The target was the VraC protein from Staphylococcus, with the sequence: MRPSYNENIFKTIQFIEADVRAYCALFQQQYTGKVPVLMCAQLWPNFDLFSQFLNDKIILTETRVAKNKELIVDQSYHAHLTCISQRQIKNITKYQFCLQLTIQGEVCVEIEQTFIKEGGSGAV

The starting binder was a nanobody, numbered sequentially along its chain: QLQLVESGGGLVQAGGSMRLSCAASGTIFGNVVGWHRQAPGKQRELVANILFSQTSYDDSVKGRFTISRDNTKNTVYLQMNSLKVEDTAVYYCAAWEFRDVKPDYWGQGTQVTVSS

All structures and binding effects described here were predicted by computation, and none was measured.

The first step changed F to Q at binder position 98, in CDR3, where the ring had rested against target A41, Q42 and L60. With this change present, the binder's hold was predicted to stay about the same. Q98 made no steady contact, but binder V101 gained target F53, perhaps compensating. Since only improvements were kept, the starting design remained the incumbent, the best so far.

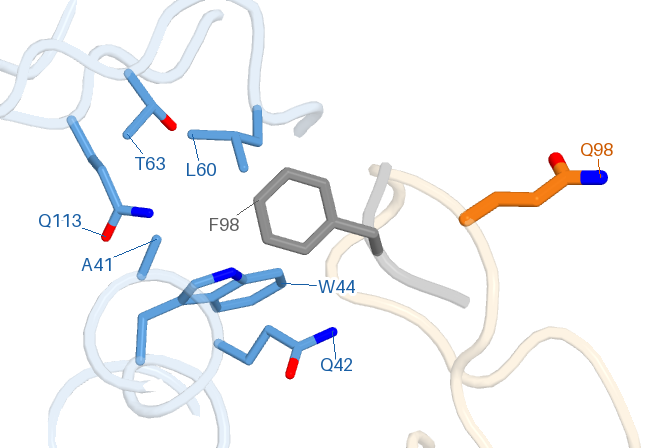
F to Q at position 98 near target A41, Q42 and L60, with the old side chain gray, the new one orange and target residues blue. In every panel, a dashed line is a polar contact in that particular model; the text goes by what most predictions agree on, which may be fewer bonds.

Next came S to G at position 53, in CDR2, whose backbone and hydroxyl had hydrogen-bonded to target D19. For predicted binding, the change was essentially inconsequential. G53 had no steady partner, and the binder adopted a different pose that may have offset the loss.

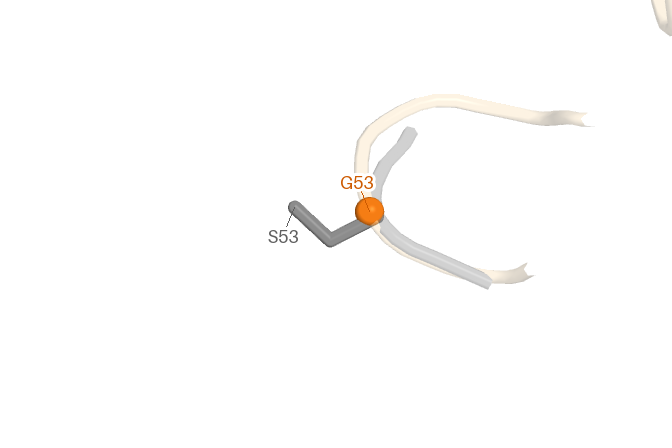
S to G at position 53, with the old binder laid onto the new pose and no target residue close enough to draw.

A change of S to R at position 56 replaced a CDR2 residue that touched target N46 and hydrogen-bonded to its backbone. In the model, this seemed unfavorable to binding. No reliable pose emerged, possibly because nearby target K11 repelled the arginine.

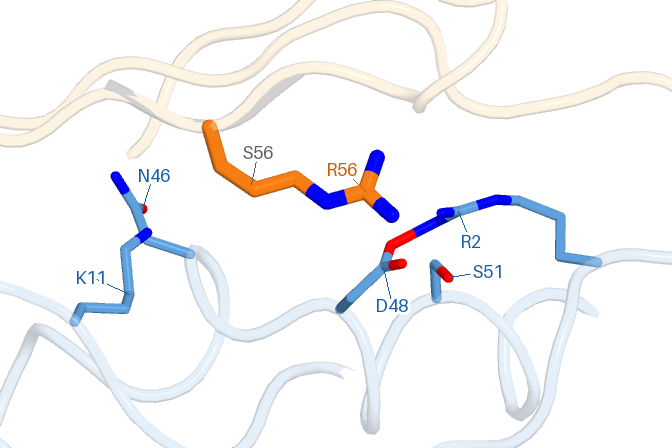
S to R at position 56, laid onto the earlier pose near target K11 and N46.

Changing F to Y at position 98 added a hydroxyl to the ring beside target A41, Q42 and L60. According to the model, this likely had little effect on binding. Y98 retained target Q42 and L60, and binder K102 reached target D56, suggesting that this pose tolerated variation here.

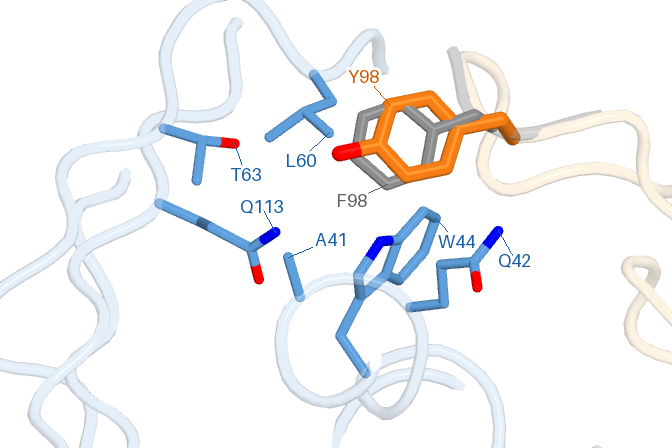
F to Y at position 98, near target A41, Q42 and L60.

The following step changed S to D at position 56, the serine bonded to the backbone of target N46. Provided aspartate was present, the hold was predicted to tighten greatly, and this variant became the incumbent. Binder D56 still touched target N46 and formed a salt bridge with target K11, the probable source of the gain. The pose shifted, bringing binder W96 onto target P45 and binder D58 near the like-charged target D48.

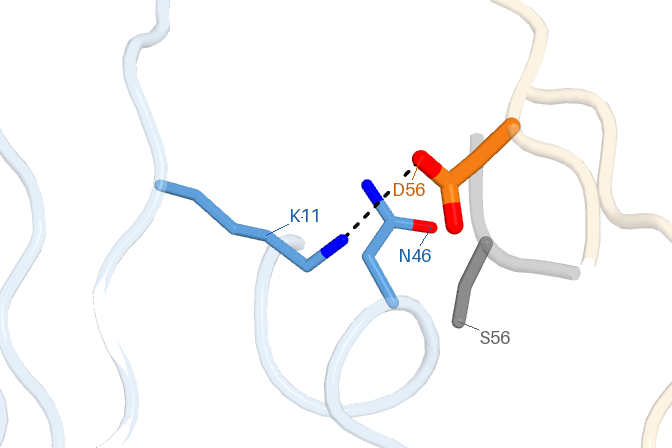
S to D at position 56, with target K11 and N46.

In CDR3, K to R at position 102 replaced a lysine that lay against target I58 and hydrogen-bonded to the backbone of target D56. For predicted binding, this was very harmful. In a shifted pose, R102 touched target K57 instead, suggesting that its broad charged head fitted the original site poorly.

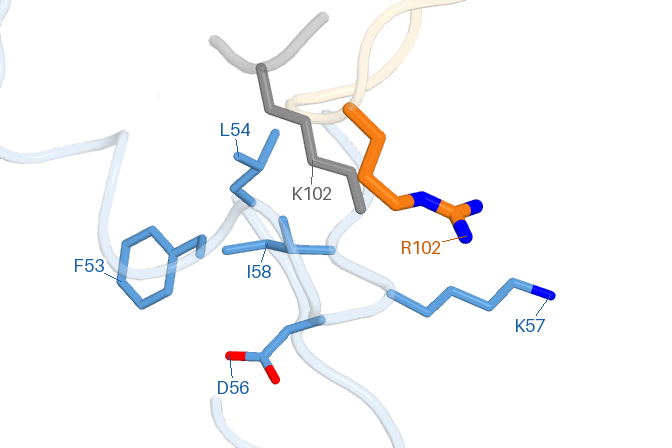
K to R at position 102, near target D56, K57 and I58.

V to A at position 32, in CDR1, was paired with F to Y at position 52, in CDR2. The valine had touched target P45, and the phenylalanine target D19, A22, Y23 and M39. Placed in the incumbent, the pair seemed strongly unfavorable to modelled binding. A32 kept its partner, while Y52 lost target A22 and hydrogen-bonded to target Q42. The pose shifted and some CDR3 packing disappeared, a plausible cost that could not be assigned to either change alone.

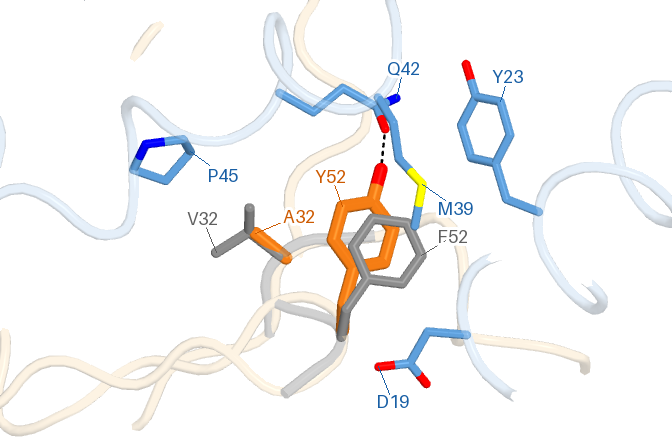
V to A at position 32 and F to Y at position 52 near target Y23, Q42 and P45, with the old binder laid onto the new pose.

Another step combined G to M at position 30 with N to Q at position 49. The CDR1 glycine's backbone had hydrogen-bonded to target Q42, and the CDR2 asparagine to the backbone of target P45. By the model's account, the pair likely diminished binding greatly. Q49 kept its bond, and M30 touched target Y23, L26, F27 and Q42 but lost the backbone bond. Binder F52 left target A22 and Y23, so the added bulk may have displaced existing packing.

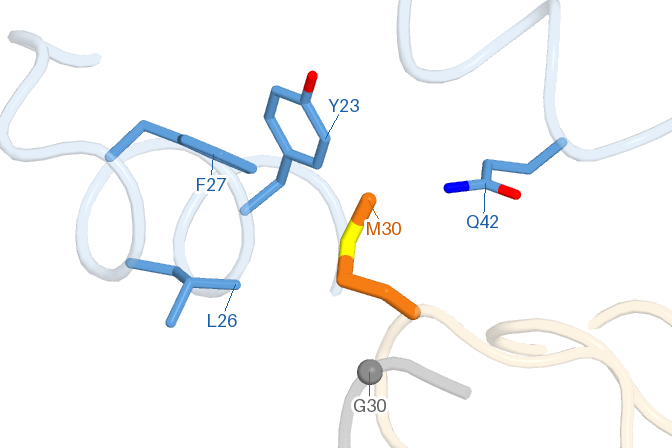
G to M at position 30, with target Y23, L26, F27 and Q42.

Changing D to K at position 56 reversed the charge paired with target K11. With lysine present, the hold was expected to loosen sharply. In a different pose, K56 lay against target F27 and Q28, consistent with repulsion from its former partner.

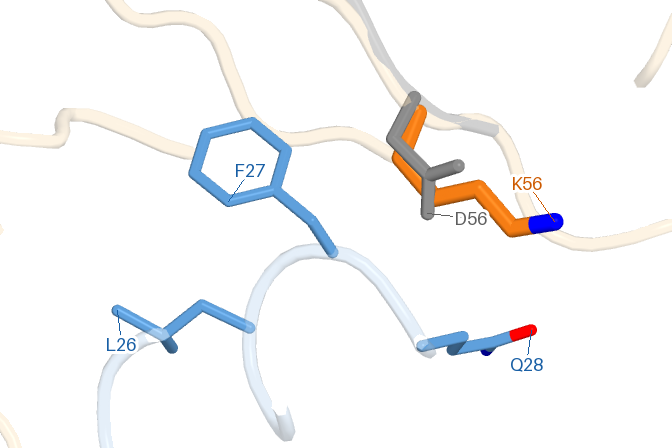
D to K at position 56 near target F27 and Q28, with the old binder laid onto the new pose.

N to G at position 49 was then joined by D to G at position 58. The former residue had bonded to the backbone of target P45, and the latter had sat near target D48. For computed binding, the combination was very harmful. No dependable pose was found; the lost bond or added flexibility may have outweighed any relief of repulsion.

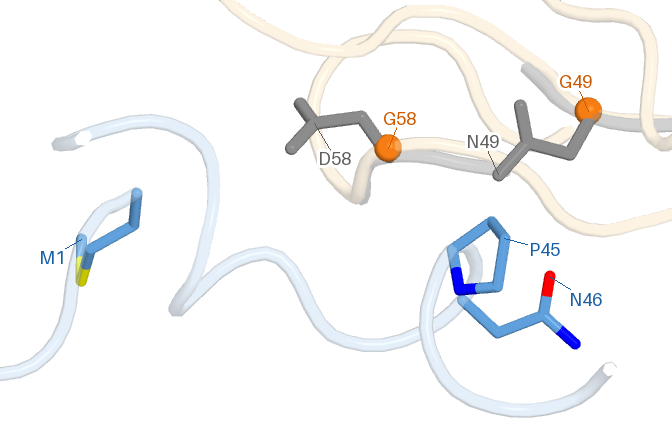
N to G at position 49 and D to G at position 58, laid onto the earlier pose near target P45 and N46.

A change of D to N at position 56 neutralized the side chain that met target K11 and N46. In the modelled incumbent, this appeared highly unfavorable to binding. The pose shifted, with N56 touching target F27 and Q28 and hydrogen-bonding to the backbone of target L26. Because asparagine resembles aspartate in shape, the negative charge was probably what mattered.

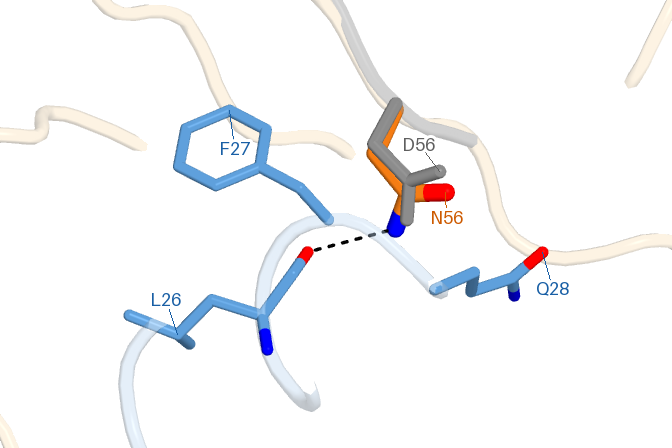
D to N at position 56 near target L26, F27 and Q28, with the old binder laid onto the new pose.

The next step changed K to I at position 102, where lysine had contacted target I58 and the backbone of target D56. From what the model indicated, this likely enhanced binding, and it was carried forward. I102 nestled among target F50, F53, L54 and I58, a hydrophobic patch that apparently suited a nonpolar side chain better than lysine or arginine.

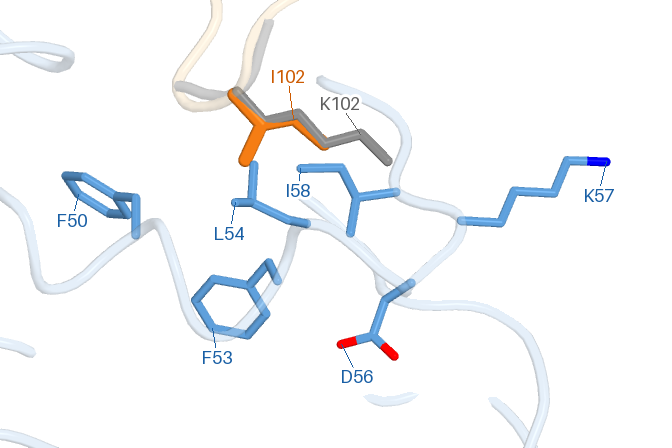
K to I at position 102, with target F50, F53, L54 and I58.

Changing S to K at position 53 replaced the serine hydrogen-bonded to target D19. Provided lysine was present, the hold was predicted to loosen greatly. The model gave no trustworthy pose, suggesting that a long side chain could not replace the compact hydroxyl, despite its complementary charge.

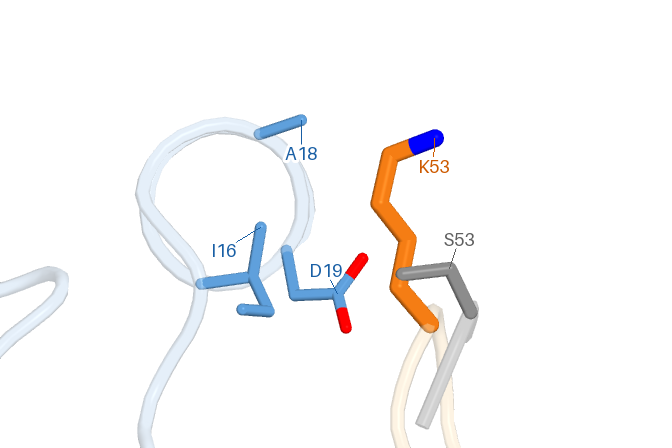
S to K at position 53, laid onto the earlier pose near target I16, A18 and D19.

N to V at position 49 was combined with P to L at position 103. The asparagine had bonded to the backbone of target P45, and the CDR3 proline had touched target L54. For predicted binding, the pair was severely harmful. The pose was uncertain. Valine lacks a hydrogen-bonding side chain and leucine lacks proline's rigidity, so either could have been responsible.

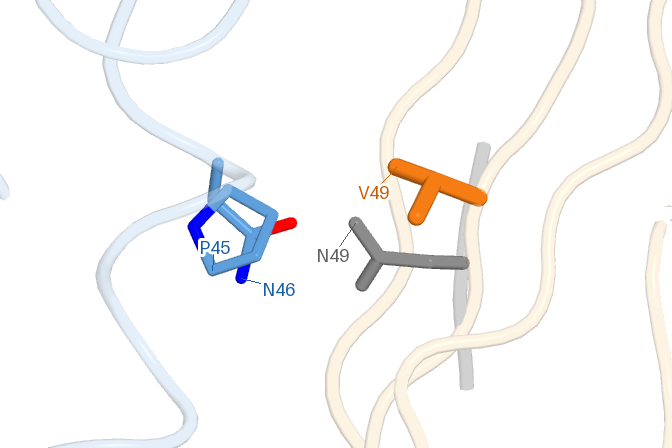
N to V at position 49, with target P45 and N46.

A change of F to V at position 98 removed a ring that now lay against target F27 and Q42. Placed in this incumbent, it seemed strongly unfavorable to computed binding. V98 touched target Y23 and F27 in a shifted pose, and binder G30 lost its bond to target Q42. Since glutamine had been tolerated earlier, the cost may have reflected valine's short, branched shape or the altered interface.

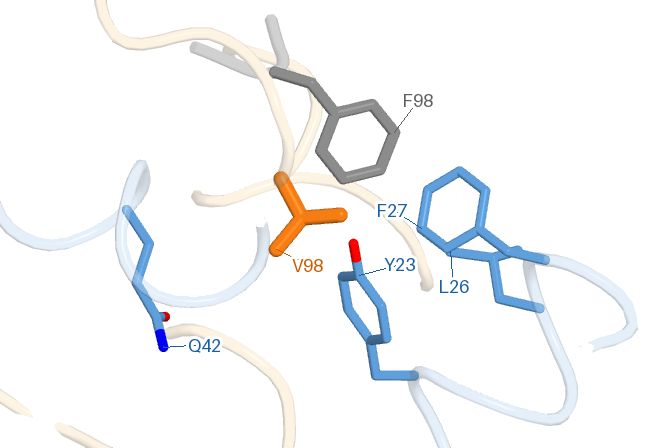
F to V at position 98, near target Y23, F27 and Q42.

Within CDR3, W to Y at position 96 accompanied D to R at position 100. The tryptophan had rested on target P45, while the aspartate only grazed target W44, P45, L60 and Q113. According to the model, the pair likely enhanced binding, and both entered the incumbent. Y96 retained target P45, and R100 merely brushed the surface. Binder R99 gained contact with target L60 and a hydrogen bond to target T63, suggesting an indirect benefit attributable to neither change alone.

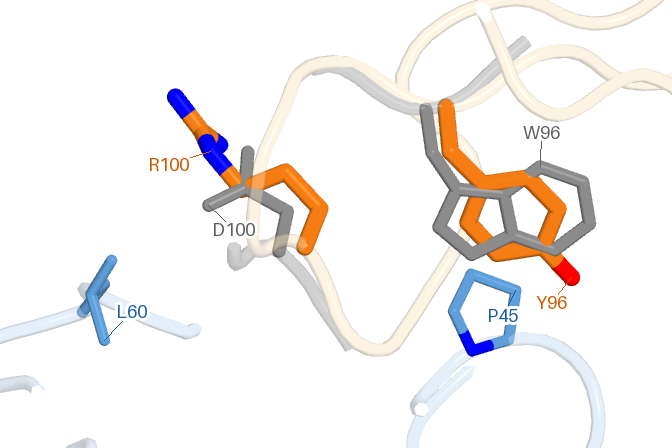
W to Y at position 96 and D to R at position 100, with target P45 and L60.

Changing S to A at position 53 removed the hydroxyl bonded to target D19. With alanine present, the hold was expected to loosen sharply. A53 had no steady contact in a different pose. The hydroxyl probably helped anchor this incumbent, although the starting design had tolerated glycine.

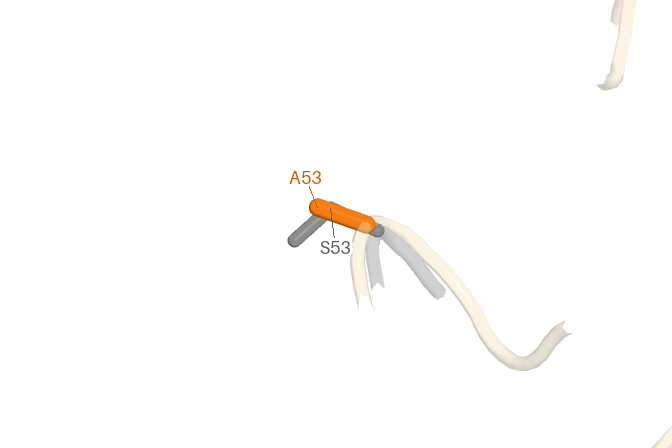
S to A at position 53, with the old binder laid onto the new pose and no target residue close enough to draw.

A change of Y to F at position 96 took the hydroxyl from the ring on target P45. For predicted binding, this was very harmful. F96 kept that contact and added target L54, while binder L46 lost target D48 and binder F98 lost target A41. Those losses may have mattered, but the ring's own contacts did not explain the result.

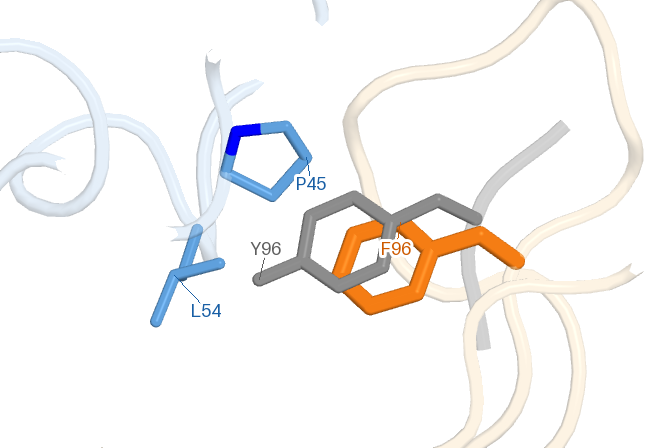
Y to F at position 96, with target P45 and L54.

Changing V to L at position 101 enlarged a CDR3 side chain seated against target W44, F50 and F115. In the modelled incumbent, this seemed unfavorable to binding. L101 kept the same partners, but binder F98 lost target A41, perhaps because the extra bulk nudged the loop.

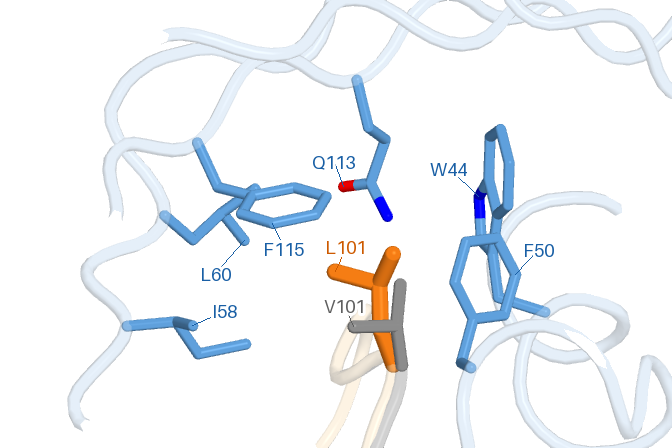
V to L at position 101, near target W44, F50 and F115.

The best design overall, predicted to bind far better than the start, carried D56, Y96, R100 and I102: QLQLVESGGGLVQAGGSMRLSCAASGTIFGNVVGWHRQAPGKQRELVANILFSQTDYDDSVKGRFTISRDNTKNTVYLQMNSLKVEDTAVYYCAAYEFRRVIPDYWGQGTQVTVSS

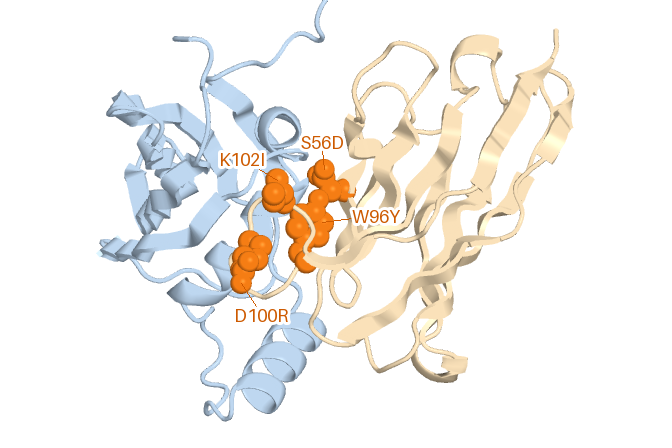
The final complex, with the target pale blue, the binder pale orange and side chains differing from the start as orange spheres.

The predictions favored polar anchors in the binder's CDR2: a negative charge at position 56 facing target K11, serine at 53 for target D19, and probably asparagine at 49 for the backbone of target P45. In CDR3 they favored closely fitted hydrophobic residues, with isoleucine at 102 against target F50, F53, L54 and I58, valine at 101 against target W44, F50 and F115, and phenylalanine at 98 beside target F27 and Q42. Tyrosine at 96, introduced together with arginine at 100, was preferred over phenylalanine.

They disfavored positive charge at binder positions 53, 56 and 102, a neutral residue at 56, alanine at 53, valine at 98 and extra bulk at 101. Retaining binder G30, V32, N49, F52, D58 and P103 also appeared prudent, although these were changed only in pairs.